The target is a DUF1795 domain-containing protein from Eubacteriales.

Target sequence: MTTLTEKTLFSIYGVSIEHPKDWKIFFNPKRTFDYTTGFFRIEDYIPKKGAQVSLSINWEKVPGDNESFARQYCDNILMQYQRQMKKAPFQVETMEVIDFMDGKAAYIVSEYRASPGLVKKKTDGSVRTMQLAFYDENSGRAVVSSVIGLPDKVAEEEDFLRELVFSVRCASHEP

Starting minibinder sequence: MSLEDMSPLEQVEYLVERKRGESKEEVVDFLRRNLDGEVYENGPDILVLLTEKDDGSSHVLVVDPNGAVREQN

Predicted complex (target, then binder):
Amino acid sequence: MTTLTEKTLFSIYGVSIEHPKDWKIFFNPKRTFDYTTGFFRIEDYIPKKGAQVSLSINWEKVPGDNESFARQYCDNILMQYQRQMKKAPFQVETMEVIDFMDGKAAYIVSEYRASPGLVKKKTDGSVRTMQLAFYDENSGRAVVSSVIGLPDKVAEEEDFLRELVFSVRCASHEP
Amino acid sequence: MSLEDMSPLEQVEYLVERKRGESKEEVVDFLRRNLDGEVYENGPDILVLLTEKDDGSSHVLVVDPNGAVREQN
């Protein structure tokens, strides 16, 4: 990345993540956001051309605990993969429960056929994803940090994008 | 007395005060016309996203139904 833009921190409802300062933040206008549930994405969006990479955060206040959540998240991805296997190439490259901060998180890297809505045009319709999912016991919230994008772009920028995904933080108490 | 000399919180407070007593729709429209940012309706609240051009930092300002404004981190 010879012209990488400086990174900056974005925070909302006690969830934060680092991103390149020239990427654009989007909210879902059809969903109410608060401390208990929310979603946003941050993209290398260019007007009229779209984006090649989308970084996103989702949170939801739910009953849970840190270690069992990470395992359950991986199990749920396996079930979704099994449901889709008959029709589409869906490849799990990595699926692990890892140490993250003072607890556990699910770390998943996969490729699959996706809808054309993320990017303007793709040669084979595939996307590459990188996800970090954890339960924050202090806030009682499940948090998912993820990247989705063109496979070659995500692979080429993998270390940088992983840093962004792993920069996610959740405040220890409601502000 | 330019908006650009104010902090993000001050900018939104200033504009909301000028429309005290107006409908939510009128406040949203006024904010959209006067701010270089994004304005969303968020349940009973108005959510304003302002991004600073020089350092790229983004601020979320929440306007409640009573017109009170806070920065939401």

All structures and binding effects here are a model's predictions, not measurements.

## Variant 1

My read on Y40M + R70T was a large predicted loss in affinity. Binder Y40, on the first strand, had rested against target F27, while R70 only grazed target Y13. The variant could not be placed reliably on the target, perhaps because flexible methionine replaced an aromatic pairing poorly.

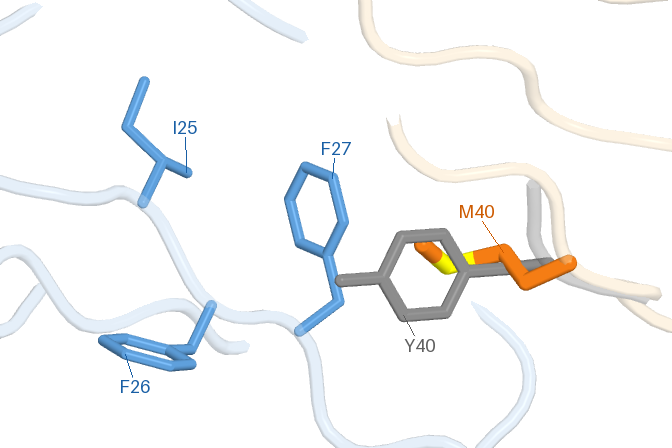
Y40M overlaid on the parent pose near target I25, F26 and F27, with the old side chain gray, the new one orange and target residues blue. Here and below, any dashes link polar atoms that lie close in one sampled model; the text counts only contacts that most of the models share.

## Variant 2

Swapping in V60I + Q72N left a much weaker predicted binder. On the third strand, V60 had met target F10 and I12, and loop residue Q72 lay against target Y13. Both mutations were chemically conservative, yet no dependable complex emerged, and the old contacts did not explain why.

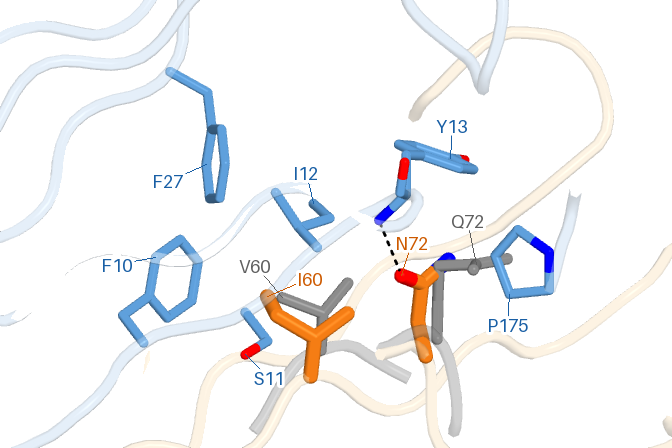
V60I + Q72N near target F10, I12, Y13 and F27.

## Variant 3

With G43K + L49Y, the binder was expected to bind far less avidly. Loop residue G43 had skimmed target T32, and L49, on the second strand, had nestled against target I25 and F27. The binding mode became uncertain. Tyrosine may have suited that greasy patch badly, or the loop may have needed glycine's flexibility.

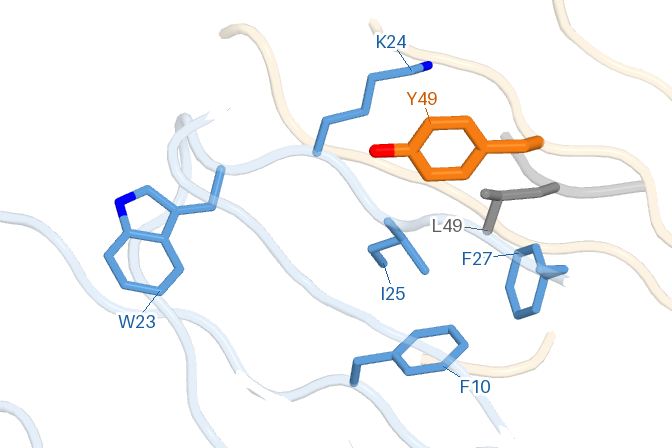
L49Y near target F10, I25 and F27.

## Variant 4

In the model, V62L + N73A rendered the binder less sticky. L62 leaned on target Y13, which valine had hardly reached, and binder L47 picked up target F33. The binder's terminal residue, 73, shifted its backbone hydrogen bonds from target Y13 and G14 to I12 and G14. The added packing brought no net benefit, for no obvious reason.

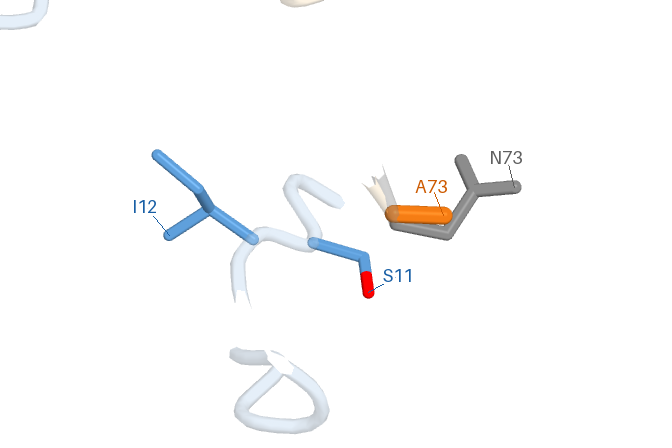
N73A beside target S11 and I12.

## Variant 5

The takeaway for D54K + G56A was that predicted binding deteriorated sharply. The backbone of loop residue D54 had hydrogen-bonded to target K21, and G56 sat at the fringe of target T8, H19 and K21. No convincing pose remained. Placing a lysine near another lysine may have introduced repulsion.

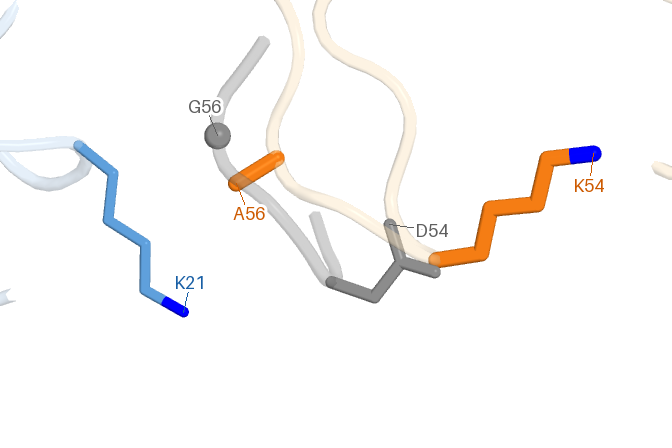
D54K + G56A overlaid on the parent pose near target K21.

## Variant 6

I read L47A + Q72A as a probable gain in computed affinity. Position 47, on the second strand, traded target F27 for F33, while A72 stayed against target Y13. Binder Y40 gained a hydrogen bond to the backbone of target F27, although binder L49 lost touch with that residue. Smaller side chains may have let the surfaces settle together better. The pair became part of the parent sequence.

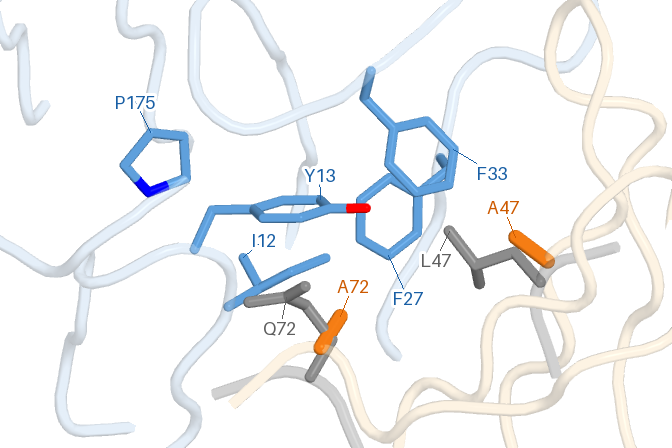
L47A + Q72A among target Y13, F27 and F33.

## Variant 7

Swapping in Y40F + N73D left an about equally good binder in the prediction. Lacking the hydroxyl, F40 lost the hydrogen bond to target F27, and packed on target F27 and F33 instead of F27 and P29. D73 formed a backbone hydrogen bond with target G14, which N73 now only brushed, and binder V60 reached target F33. Gains and losses may have cancelled, and the parent sequence stayed.

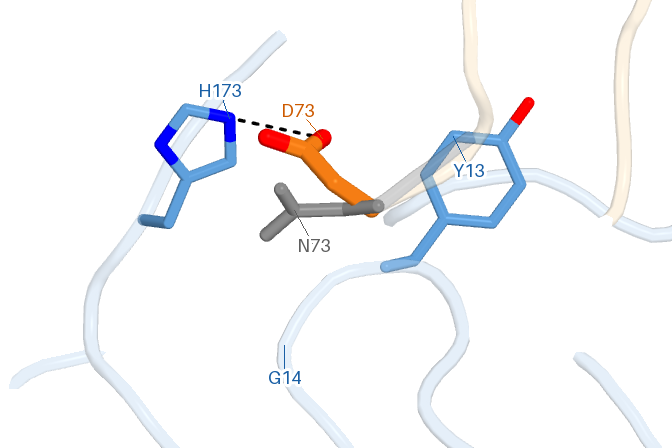
N73D near target Y13, G14 and H173.

## Variant 8

With A47Y + D54K, modelled binding was far less avid. Y47 kept alanine's contact with target F33, added packing on target Y13 and hydrogen-bonded to both, while position 54 still only grazed target K21. Elsewhere, binder A72 moved from target Y13 to I12, and N73 engaged target S11 and I12. However, binder Y40 lost its hydrogen bond and N42 lost target T32, suggesting that the bulky ring displaced other contacts.

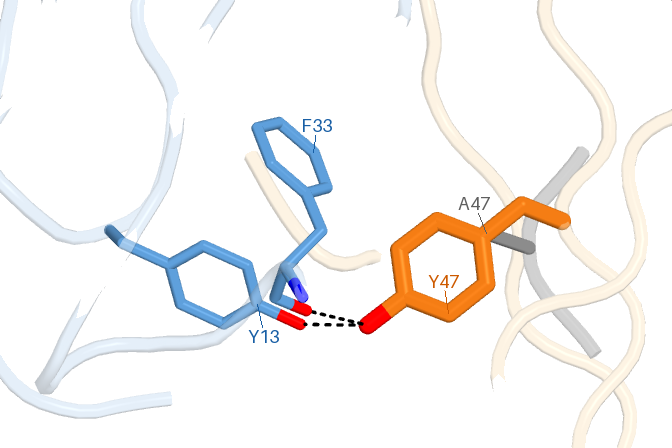
A47Y with target Y13 and F33.

## Variant 9

E38F + L49M rendered the binder far less sticky in the model, with no trustworthy pose. On the first strand, E38 had formed a salt bridge with target K24 in the starting design, though by now they scarcely met. L49 had been resting on target I25. Losing either a complementary charge or leucine's branched shape could have mattered.

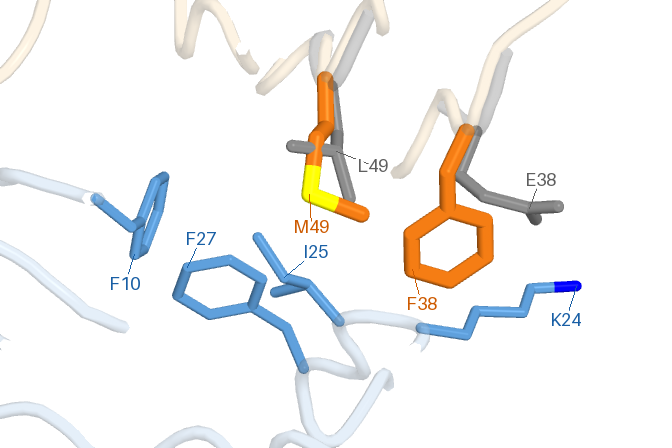
E38F + L49M overlaid on the parent pose near target K24, I25 and F27.

## Variant 10

For S58H + L61H, the takeaway was a steep fall in predicted binding. Both sat on the third strand, S58 against target F10 and L61 without a lasting target contact. The complex became uncertain. Histidine may have crowded target F10 or, at 61, disturbed the binder's own fold.

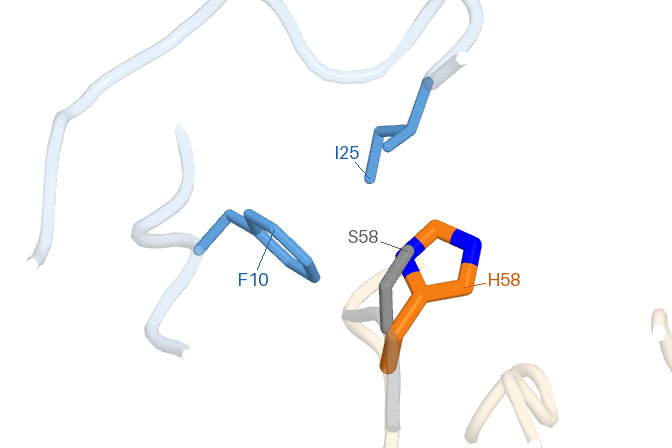
S58H beside target F10 and I25.

## Variant 11

My read on D54S + V60M was a predicted gain in affinity. S54 gave up a marginal contact with target K21. M60 kept valine's contacts with target I12 and F27 and exchanged F10 for F33, while binder L49 took up target F10. Binder Y40 lost its hydrogen bond. Long, flexible methionine plausibly filled this hydrophobic patch better, though its effect was not isolated. Both mutations joined the parent sequence.

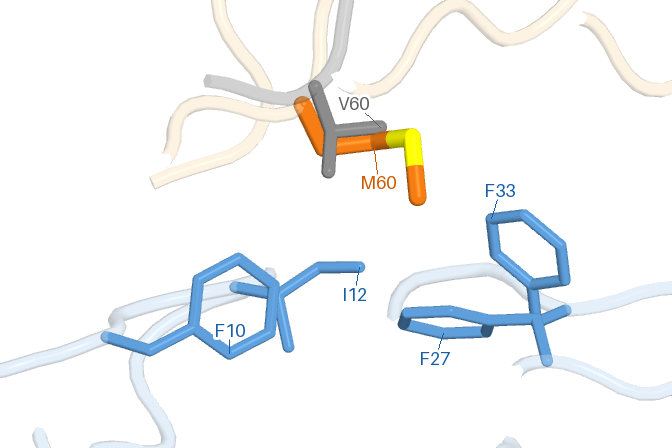
V60M among target F10, I12, F27 and F33.

## Variant 12

Swapping in L49W + D55A produced a far weaker predicted binder, with no settled pose. L49 had packed against target F10 and I25, where tryptophan was probably too large. Loop residue D55 had hydrogen-bonded to target K21 through its backbone, which alanine could also do, but its negative charge was gone.

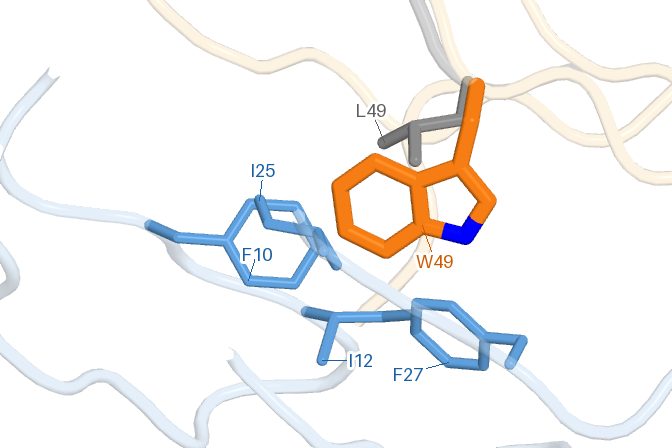
L49W overlaid on the parent pose near target F10, I12, I25 and F27.

## Variant 13

With G43L + N73Q, the binder was predicted to hold the target much less avidly, and its placement became unclear. G43 had been just touching target T32, and N73 shared a backbone hydrogen bond with target G14. This second loss involving G43 hinted that its loop needed glycine, though the longer terminal side chain could also have interfered.

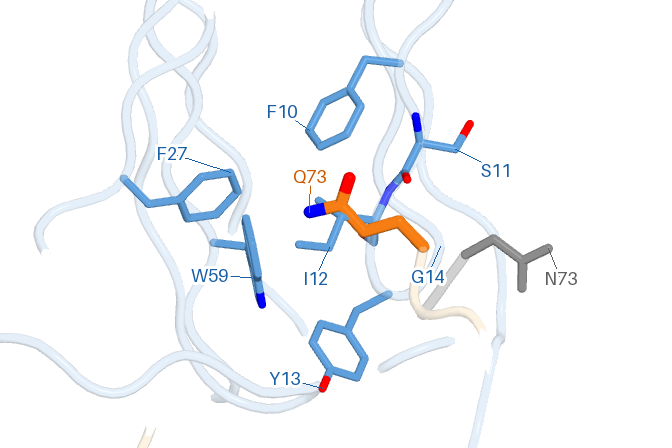
N73Q overlaid on the parent pose near target I12, Y13 and G14.

## Variant 14

In the prediction, E41Q + V62E made the binder much less sticky. These strand residues had only light contacts, E41 with target P29 and V62 with target Y13. No reliable complex formed, possibly because glutamate brought a charge to the edge of an aromatic patch.

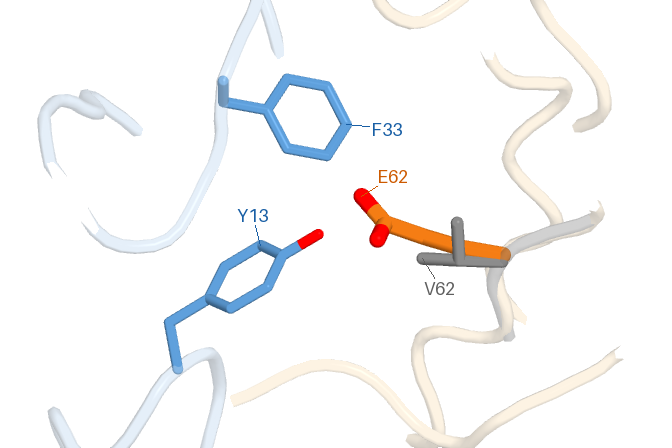
V62E overlaid on the parent pose near target Y13 and F33.

## Variant 15

The takeaway for N42T + L49A was that computed binding worsened greatly. N42, on the first strand, had packed on target T32 and F33 and hydrogen-bonded to the latter's backbone. The variant lacked a credible pose. Threonine may have missed that bond, and alanine was probably too short to cover target F10 and I25 as leucine had.

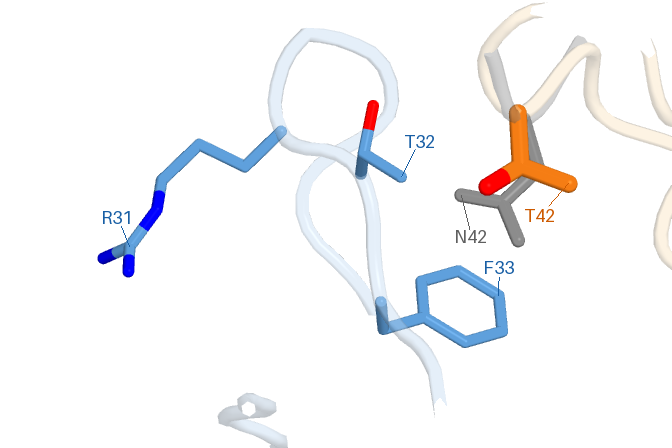
N42T overlaid on the parent pose near target R31, T32 and F33.

## Variant 16

I read E41G + N73H as a large loss in predicted affinity, with no well-defined complex. E41 had little contact with target P29 to lose, but glycine could have loosened its strand. Histidine might also have been too bulky where the binder's terminal backbone met target G14.

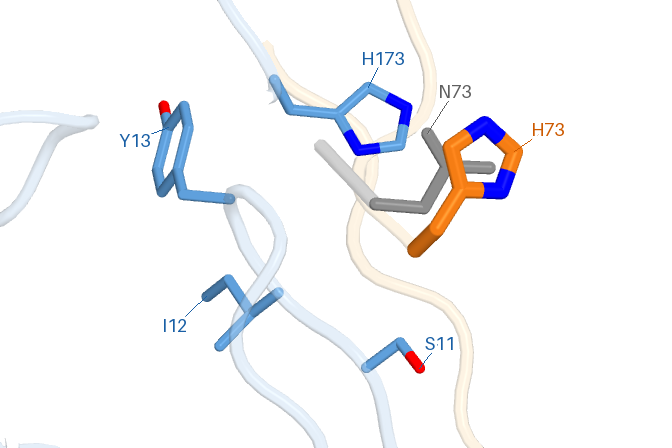
N73H overlaid on the parent pose near target I12, Y13 and H173.

## Variant 17

Swapping in S58H + A72Q left a much weaker modelled binder that could not be positioned with confidence. S58 had lain against target F10, and A72 had both packed on target Y13 and shared a backbone hydrogen bond with it. The starting design had accommodated Q72, so suspicion fell more on S58H, now part of two losses.

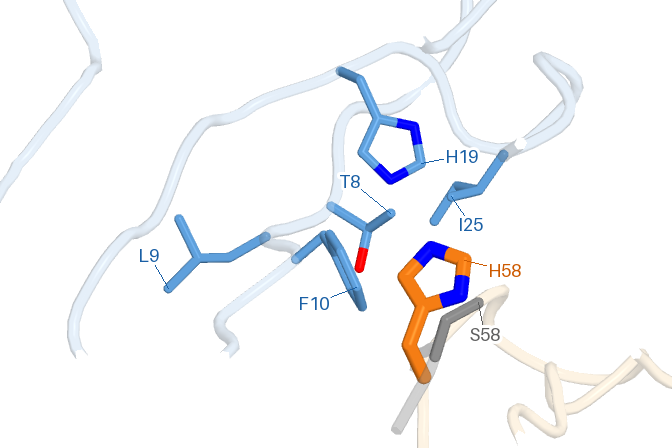
S58H near target T8, F10 and I25.

## Variant 18

With A47M + N73K, the binder was expected to bind far less avidly. M47 added target Y13 to alanine's contact with target F33, and K73 kept the backbone hydrogen bond to target G14. These contacts did not explain the loss, although enlarging position 47 had also accompanied one in variant 8.

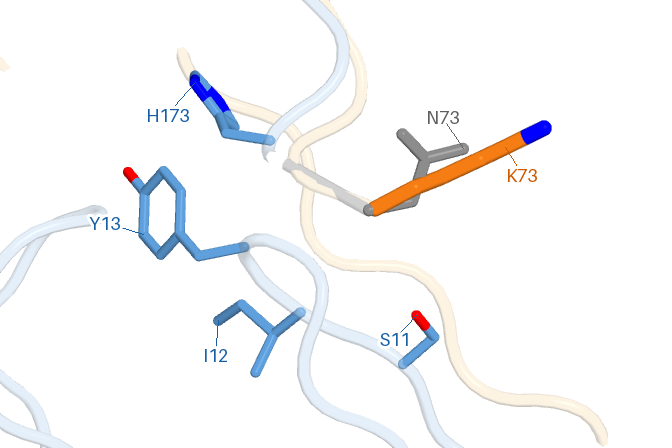
N73K near target S11, I12, Y13 and H173.

## What the target wants

The best design was variant 11, carrying L47A + D54S + V60M + Q72A. It had a confidently modelled interface and was predicted to bind far better than the start.

Final sequence: MSLEDMSPLEQVEYLVERKRGESKEEVVDFLRRNLDGEVYENGPDIAVLLTEKSDGSSHMLVVDPNGAVREAN

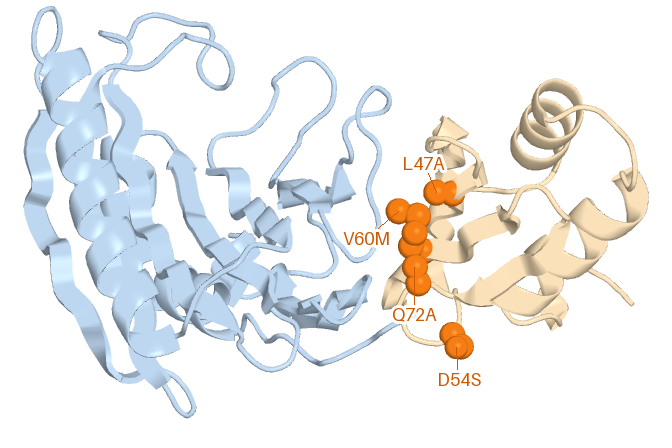
The final complex, with the target pale blue, the binder pale orange and side chains that differ from the start as orange spheres.

The predictions favored closely fitted hydrophobic side chains on the binder's strands: methionine at 60 against target I12, F27 and F33, leucine at 49 against target F10 and I25, and an aromatic ring at 40 against target F27. Small residues were favored around them, with A47 at target F33, S58 at target F10 and A72 at target Y13. Hydrogen bonds secured the edges, from the side chain of N42 to target F33 and from the backbones of D55, A72 and N73 to target K21, Y13 and G14. Asparagine or aspartate appeared acceptable at 73.

The predictions argued against replacing L49 or G43, adding bulk at 47, 58 or 73, and placing lysine at 54. Because mutations always came in pairs, each of these preferences remains an inference.